A nanobody against a DUF1980 domain-containing protein

The starting design was a 119-residue nanobody modelled against a DUF1980 domain-containing protein from Oscillospiraceae, possibly a single domain of it. Its CDR3 lay along the target's strands, with CDR2 and some framework alongside. All structures and binding outcomes here were computed, and none was measured.

Target: MRKTAILAAGLLLLTGCGETQDQEVHYIKTSVMYNTLTDMYQNPDDYLGKIYHMTGTLYPSTDQNGQTFYSVYVEGADGHGIGLELDYSSFEGLADYDTITVEGKLEKETGNVNGTHSEYLILRVSSLEKRESK

Starting nanobody: QVQLVESGGGLVQAGGSLRLSCAASGITVSSYDMGWYRQAPGKERELVAGIYSNDGSTYYADSVKGRFTISRDNAKNTVYLQMNSLKPEDTAVYYCAAKKRPGGFTIYWGQGTQVTVSS

The two are predicted to dock like this:
């Protein structure tokens, strides 16, 4: 006696992965920010294209042309620091070294850095808020 | 392990000179943007002089232009700050820093050396 198998057709629902959701925000706690940024520079492909939310210090830097650019910066346990360059429309109303919270998308920037064509990481900032430190 | 060790600080009369040294290990100073920062009591650290890795161009804060000179000796893996015409306002702890931007953004700090300028 042969038994007939009934093949049930099921709806295959494919859900997108985290990197296809533009609104997913990855929160980086300040306590792990140094290590997270360190890993980000070592393994950028794991982080690129995602939106991050983090709190750190507004850190000024000066390029060879005397132009100021800004990063969000944190110190590690050894007293050394790490920062992520910010692409944002205006830093008006902010002082150097203010505590800031930033949200933005991590991208690679290609450009001429100190006479060398280079790739580097930059945060395309969608929001920046000054925090009151007490 | 990266270390920046500052030396050459001390007590000096106004109008005098000091030369600060920053001996680096664990990095090559020519591959980093090197800087001298200072911090007076109750103030934030401020950049006073910098030298860029690629072309050796320099930056100076307005308060030290014409008085301070940053230089780099790649063979000794050492950065210098020549400080001339010192003023009491230059009194601070001076820190060496190494910053690398292409491929990452990290700042390594030295332990600092005290400079005290008496009138």
């Amino acid at each position: 006696m042969r038994k007939t198998a009934i093949l049930a057709a099921g709806l295959l629902l494919l859900t997108g992965c985290g990197e296809t959701q533009d609104q997913e925000v990855h929160y980086i706690k300040t306590s792990v920010m140094y290590n997270t940024l360190t890993d980000m520079y070592q393994n950028p492909d794991d982080y690129l294209g995602k939106i991050y939310h983090m709190t750190g210090t507004l850190y000024p830097s000066t390029d060879q042309n005397g132009q100021t650019f800004y990063s969000v910066y944190v110190e590690g346990a050894d007293g050394h620091g790490i920062g992520l360059e910010l692409d944002y429309s205006s830093f008006e109303g902010l002082a150097d070294y203010d505590t800031i919270t930033v949200e933005g998308k991590l991208e690679k920037e290609t450009g001429n850095v100190n006479g060398t064509h280079s790739e580097y990481l930059i945060l395309r900032v969608s929001s920046l808020e000054k925090r009151e430190s007490k | 392990q990266v270390q920046l060790v500052e030396s050459g600080g001390g007590l000096v009369q106004a109008g005098g000179s000091l030369r600060l040294s920053c001996a680096a290990s664990g990095i090559t100073v020519s591959s980093y943007d090197m800087g001298w920062y200072r911090q007076a009591p109750g103030k934030e650290r401020e950049l006073v002089a910098g030298i860029y890795s690629n072309d050796g161009s320099t930056y100076y804060a307005d308060s030290v232009k014409g008085r301070f000179t940053i230089s780099r000796d790649n063979a000794k893996n050492t950065v210098y700050l020549q400080m001339n015409s010192l003023k009491p306002e230059d009194t601070a702890v001076y820190y060496c820093a190494a910053k690398k931007r292409p491929g990452g953004f990290t700042i390594y700090w030295g332990q600092g050396t005290q400079v005290t300028v008496s009138s």

Numbering is sequential along each chain, with no antibody scheme. Binder Phe105 and Ile107 made backbone hydrogen bonds with target Gly83 and Gly81, and binder Arg101 formed a salt bridge with target Glu85. CDR2 reached target Thr62 to Gln64 and Asn114. Edits always refer to the binder, and each mutant was built on and compared with the reference, the best design up to that point.

Introduced into the starting design, Pro102 to Ile and Ile107 to Val produced a predicted gain in binding. Ile102 kept the proline's contacts with target Val113 and Ser118 and added Tyr120. Val107 still lay against target Tyr59 and Tyr73 and bonded to Gly81. The added packing may have helped, though neither edit was tested alone. This mutant became the reference.

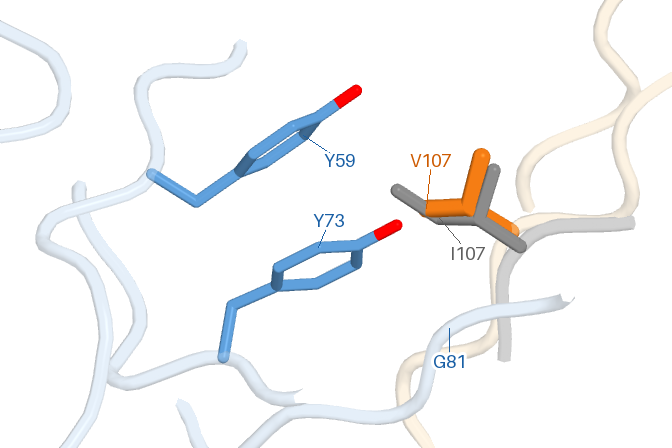
Ile107 to Val, with the old side chain gray, the new one orange, and target Tyr59, Tyr73 and Gly81 blue. Throughout, dashed lines are the polar contacts of just the one model drawn; a bond that most other predictions lack is treated as absent in the text.

The mutant with Tyr52 to His and Phe105 to Tyr showed a large loss in predicted affinity. It could not be placed reliably, so its contacts offered no explanation. In the reference, Tyr52 had bonded to the backbone of target Thr62, and Phe105 had rested on target Tyr59, Ser71 and Gly83. Both edits were dropped.

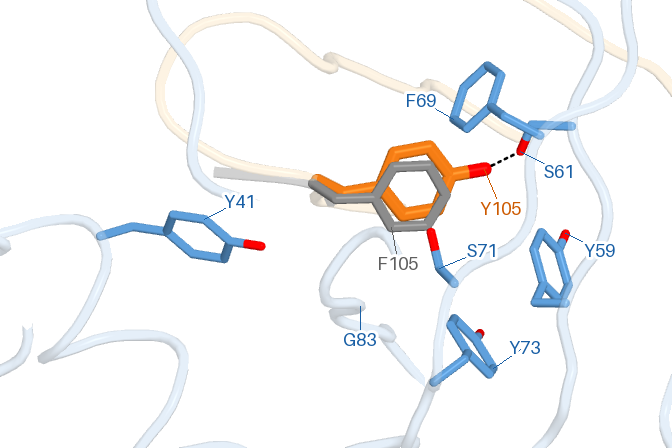
Phe105 to Tyr near target Tyr59, Ser71 and Gly83.

For Asn54 to Tyr with Arg101 to Tyr, modelled binding was severely impaired, and no dependable pose emerged. Asn54 had touched target Asn114. Tyrosine at 101 could not supply the charge that had paired with target Glu85, a plausible cost.

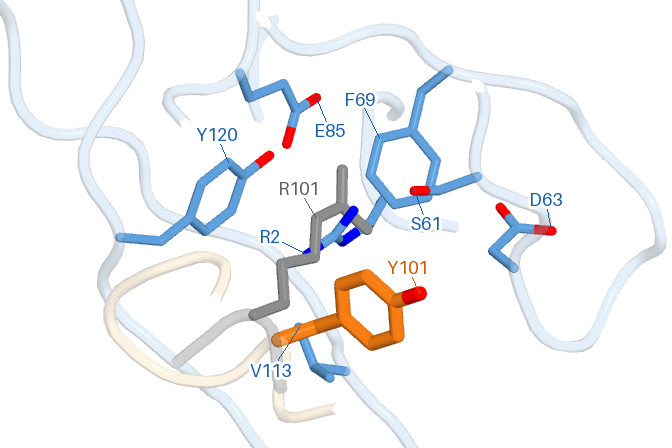
Arg101 to Tyr near target Asp63, Phe69 and Glu85.

Carrying Asn54 to Ser and Tyr108 to Pro, the binder was predicted to bind far worse, again with an uncertain placement. Tyr108 had leaned on target His80. Proline there may have distorted the neighboring backbone, which paired with target Gly81.

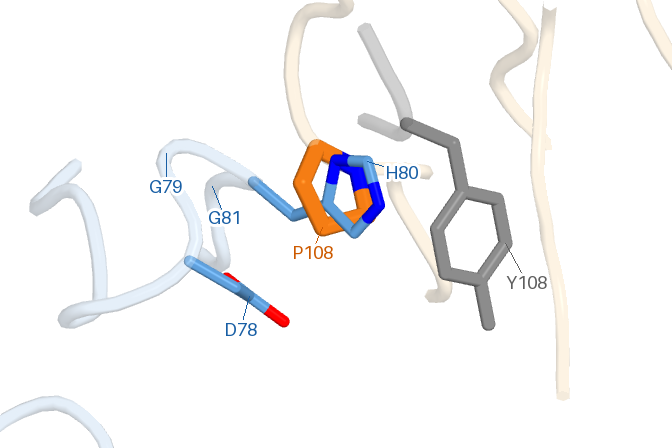
Tyr108 to Pro, laid onto the earlier design's pose, near target His80 and Gly81.

With Ile102 to Arg and Gly103 to Pro, the target was expected to be held more tightly. Arg102 gave up packing on target Val113 and Ser118, kept Tyr120 and joined Arg101 in pairing with the acidic Glu85. Gly103 had only grazed target Tyr41, whereas Pro103 made a backbone hydrogen bond with Leu121, perhaps by stiffening the loop in a suitable shape. Both edits entered the reference.

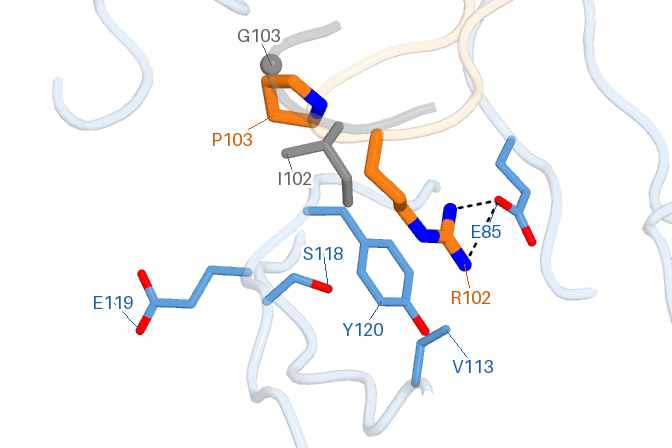
Ile102 to Arg and Gly103 to Pro near target Glu85, Val113 and Tyr120.

As for Arg101 to Lys with Phe105 to Tyr, predicted binding suffered badly, and the pose was unresolved. Arg101 had bridged target Asp63 and Glu85 while lying against Phe69. Lysine kept the charge without the broad, flat guanidinium group, but Tyr105 could equally have been responsible.

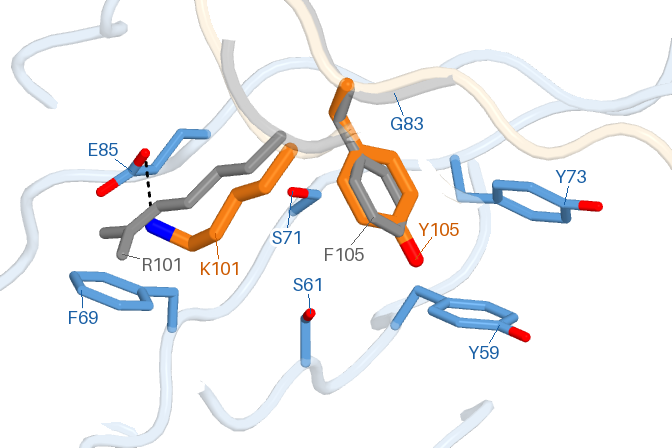
Arg101 to Lys and Phe105 to Tyr near target Tyr59, Phe69 and Glu85.

Introduced into the reference, Phe105 to Tyr and Tyr108 to Arg produced a large predicted loss. Arg108 still touched target His80. Tyr105 left target Phe69 and Ser71 and hydrogen-bonded to Ser61, while binder Lys99 lost its own bond to that serine. Tyr105 had now appeared in three heavy losses, suggesting that its hydroxyl fitted poorly, although it was never isolated.

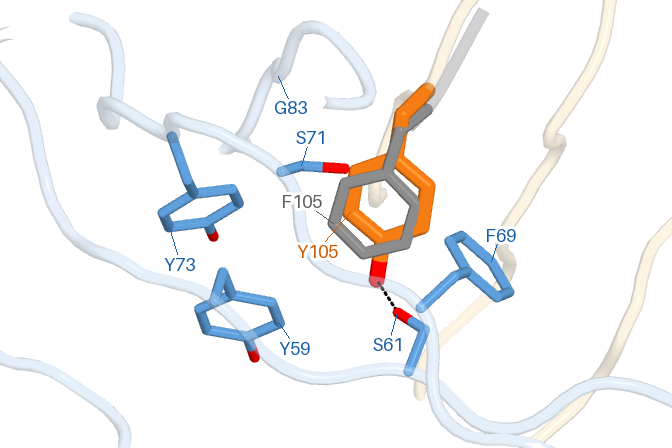
Phe105 to Tyr near target Ser61, Phe69 and Ser71.

The mutant with Lys99 to Glu and Phe105 to Leu showed a gain in computed affinity. Glu99 kept the hydrogen bond to target Ser61 and both bonded to and packed against target Tyr59; a carboxylate is a good acceptor for such hydroxyls. Leu105 touched less than the ring had, but retained target Tyr59 and the Gly83 backbone bond, so an aromatic seemed dispensable. The pair was carried forward.

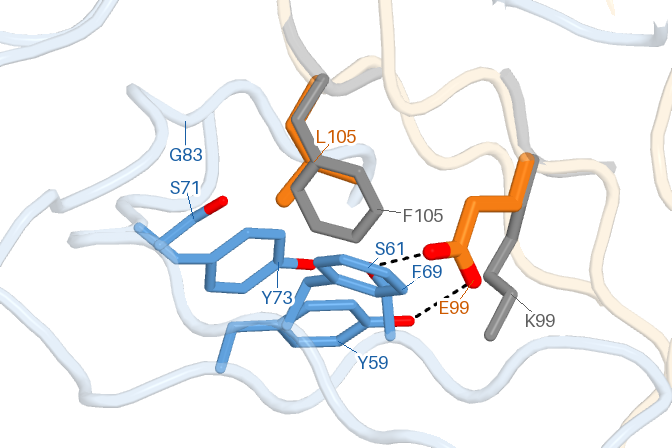
Lys99 to Glu and Phe105 to Leu near target Tyr59, Ser61 and Gly83.

For Pro103 to Ile with Gly104 to Asp, modelled binding was strongly impaired. Asp104 settled against target Tyr41, which glycine had hardly reached, but Ile103 lost the backbone bond to target Leu121, and binder Arg101 lost its salt bridge. The turn had probably changed shape.

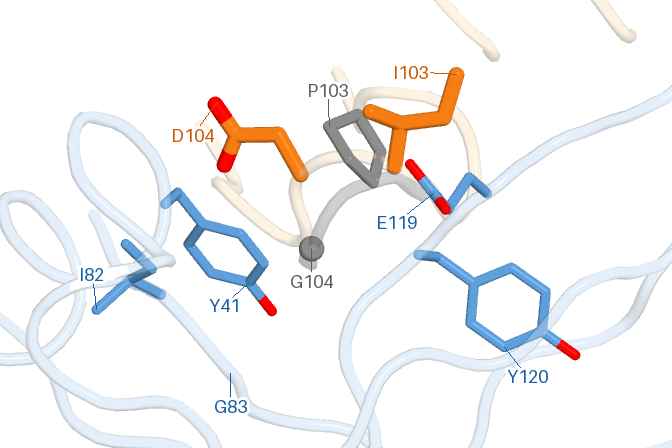
Pro103 to Ile and Gly104 to Asp near target Tyr41 and Tyr120.

Carrying Leu105 to Glu and Tyr108 to Gly, the binder was predicted to bind far worse. It took a different pose, with both positions away from their former partners, target Tyr59, Gly83 and His80. Putting a charge into a packed site while removing a ring may have undone the original fit.

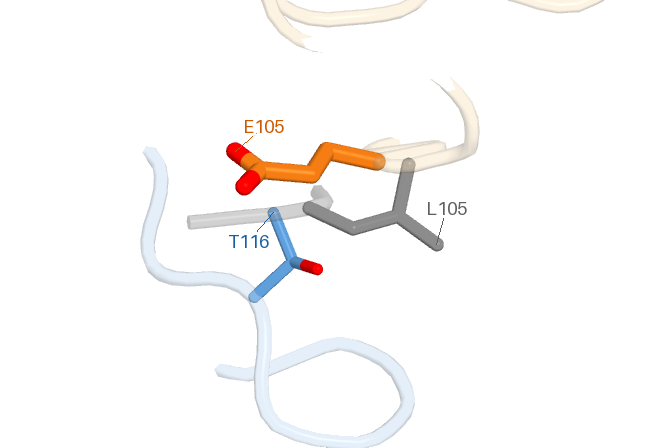
Leu105 to Glu near target Thr116, with the old binder laid onto the new pose.

With Tyr59 to Asn and Gly104 to Asp, the target was expected to be held much more weakly. Binder Tyr59 had covered target Thr62 and Gln64, whereas the shorter asparagine found no lasting partner. Asp104 again met target Tyr41. Its second appearance in a heavy loss hinted that the turn needed glycine's flexibility.

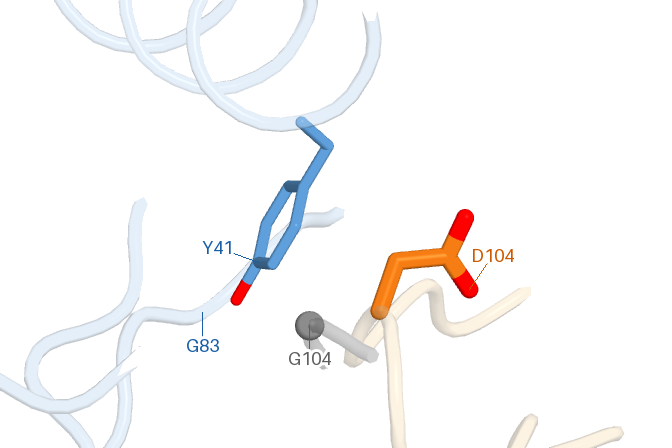
Gly104 to Asp near target Tyr41 and Gly83.

As for Arg101 to Trp with Val107 to Tyr, predicted binding suffered heavily, and no trustworthy pose was found. Tryptophan could not pair with target Glu85, and tyrosine may have been too bulky where valine had met target Tyr59 and Tyr73.

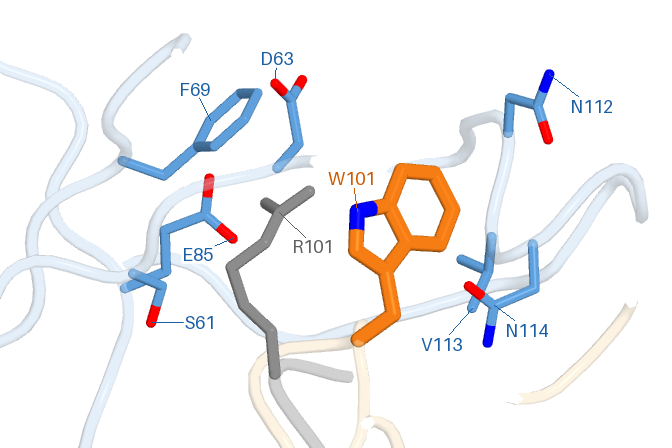
Arg101 to Trp, laid onto the earlier design's pose, near target Ser61, Phe69 and Glu85.

Introduced into the reference, Arg102 to Pro and Leu105 to Phe produced a predicted loss. Both restored starting residues. Phe105 added packing on target Ser61 and Phe69, but Pro102 lacked the arginine's salt bridge to target Glu85 and its hydrogen bonds to Tyr120 and the Asn112 backbone. Those polar contacts seemed to be worth more than the extra packing.

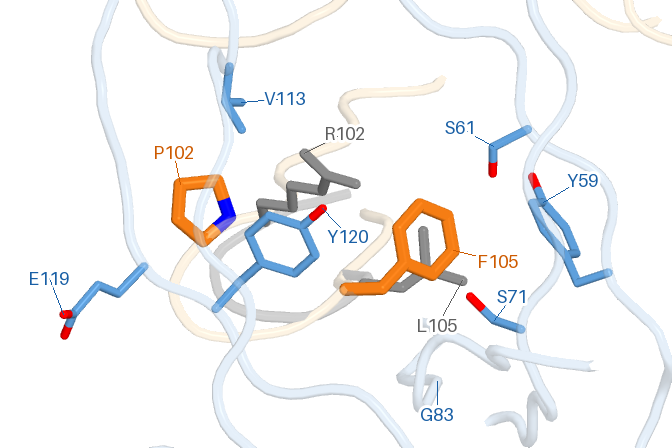
Arg102 to Pro and Leu105 to Phe near target Ser61, Val113 and Tyr120.

The mutant with Ser53 to Asn and Asn54 to Asp showed a large loss in computed affinity. The pose shifted and neither new residue kept a stable contact. Ser53 had only brushed target Asn114, but Asn54 had bonded to its backbone. Aspartate lacks the amide donor and adds a charge, which may have unsettled CDR2.

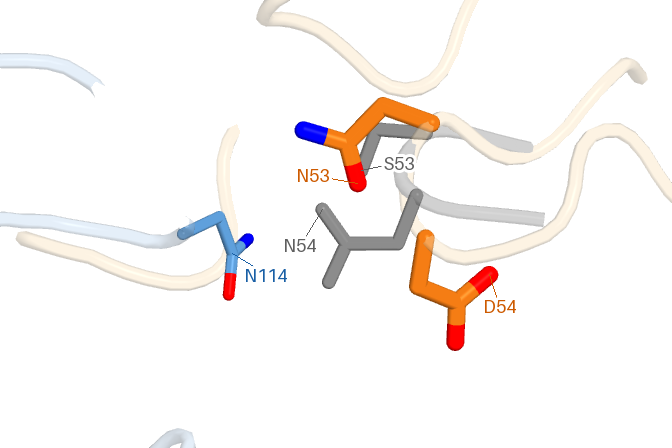
Ser53 to Asn and Asn54 to Asp near target Asn114, with the old binder laid onto the new pose.

For Arg102 to Met with Pro103 to Leu, modelled binding was impaired. Leu103 kept the backbone bond to target Leu121 and traded packing on Tyr120 for Tyr41 and Pro44. Met102 only skimmed target Glu119 and Tyr120, again pointing to the value of arginine's polar contacts.

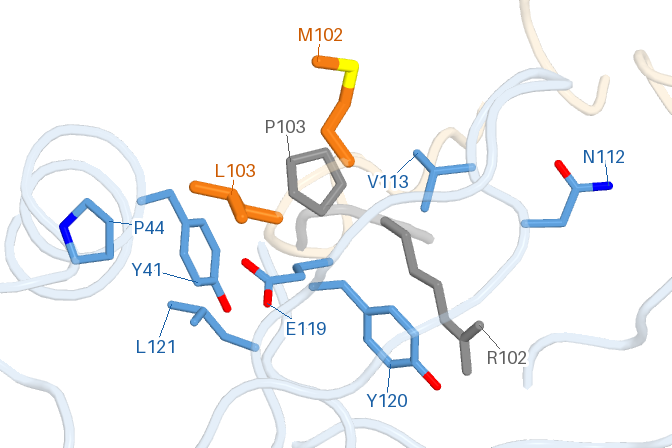
Arg102 to Met and Pro103 to Leu near target Tyr41, Pro44, Tyr120 and Leu121.

Carrying Asn54 to Ser and Thr106 to Phe, the binder was predicted to bind about like the reference, which stayed unchanged. Ser54 exchanged target Asn114 for a hydrogen bond to Gln64. Phe106 reached target Tyr41 and Ile82, where threonine had scarcely touched Gly81. The effects may have been small or offsetting. Serine's tolerance here cast more suspicion on Pro108 in their earlier pairing.

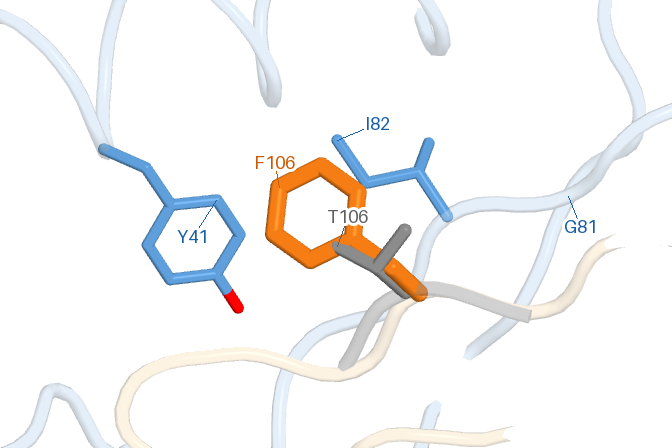
Thr106 to Phe near target Tyr41, Gly81 and Ile82.

With Arg101 to Val and Pro103 to Phe, the target was expected to be held far more weakly. Val101 still touched target Phe69 but could not bridge to Glu85. Phe103 lay on target Glu119 without the Leu121 bond, and binder Arg102 lost its packing on target Val113 and Tyr120. Both edits were dropped.

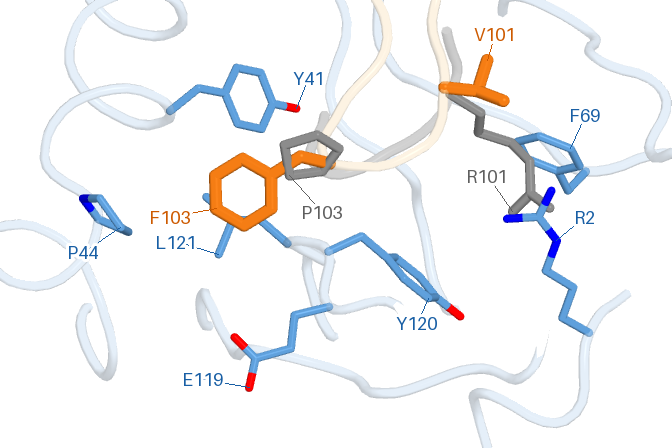
Arg101 to Val and Pro103 to Phe near target Phe69, Glu119, Tyr120 and Leu121.

The best design carried Lys99 to Glu, Pro102 to Arg, Gly103 to Pro, Phe105 to Leu and Ile107 to Val, all in CDR3. It was predicted to bind far better than the start, with a confidently modelled interface.

Final nanobody: QVQLVESGGGLVQAGGSLRLSCAASGITVSSYDMGWYRQAPGKERELVAGIYSNDGSTYYADSVKGRFTISRDNAKNTVYLQMNSLKPEDTAVYYCAAEKRRPGLTVYWGQGTQVTVSS

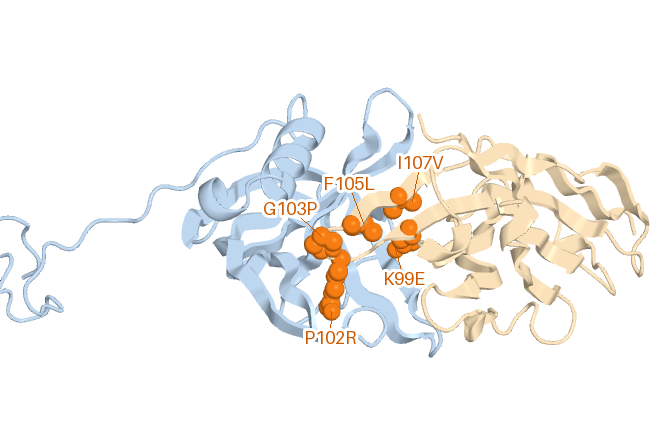
The final complex, with the target pale blue, the binder pale orange and the side chains that differ from the start as orange spheres.

The predictions favored a CDR3 paired by its backbone with target Gly81 and Gly83, with modest hydrophobic side chains, Leu105 and Val107, against target Tyr59, and Glu99 accepting hydrogen bonds from target Tyr59 and Ser61. They favored arginines at binder 101 and 102 facing target Glu85, followed by a Pro103 and Gly104 turn that reached the backbone of target Leu121. Around this core, the binder's aromatic Tyr52 and Tyr59 covered target Thr62 and Gln64, and its Tyr108 and Trp109 held target His80.

The predictions disfavored replacing either arginine or Pro103, and placing Asp at 104, Tyr or Glu at 105, Tyr at 107, or Pro, Gly or Arg at 108. In CDR2 they disfavored His at 52, Asn at 53 or 59, and Tyr or Asp at 54. Every edit came with a partner, so these preferences remained inferences, firmest where several mutants agreed.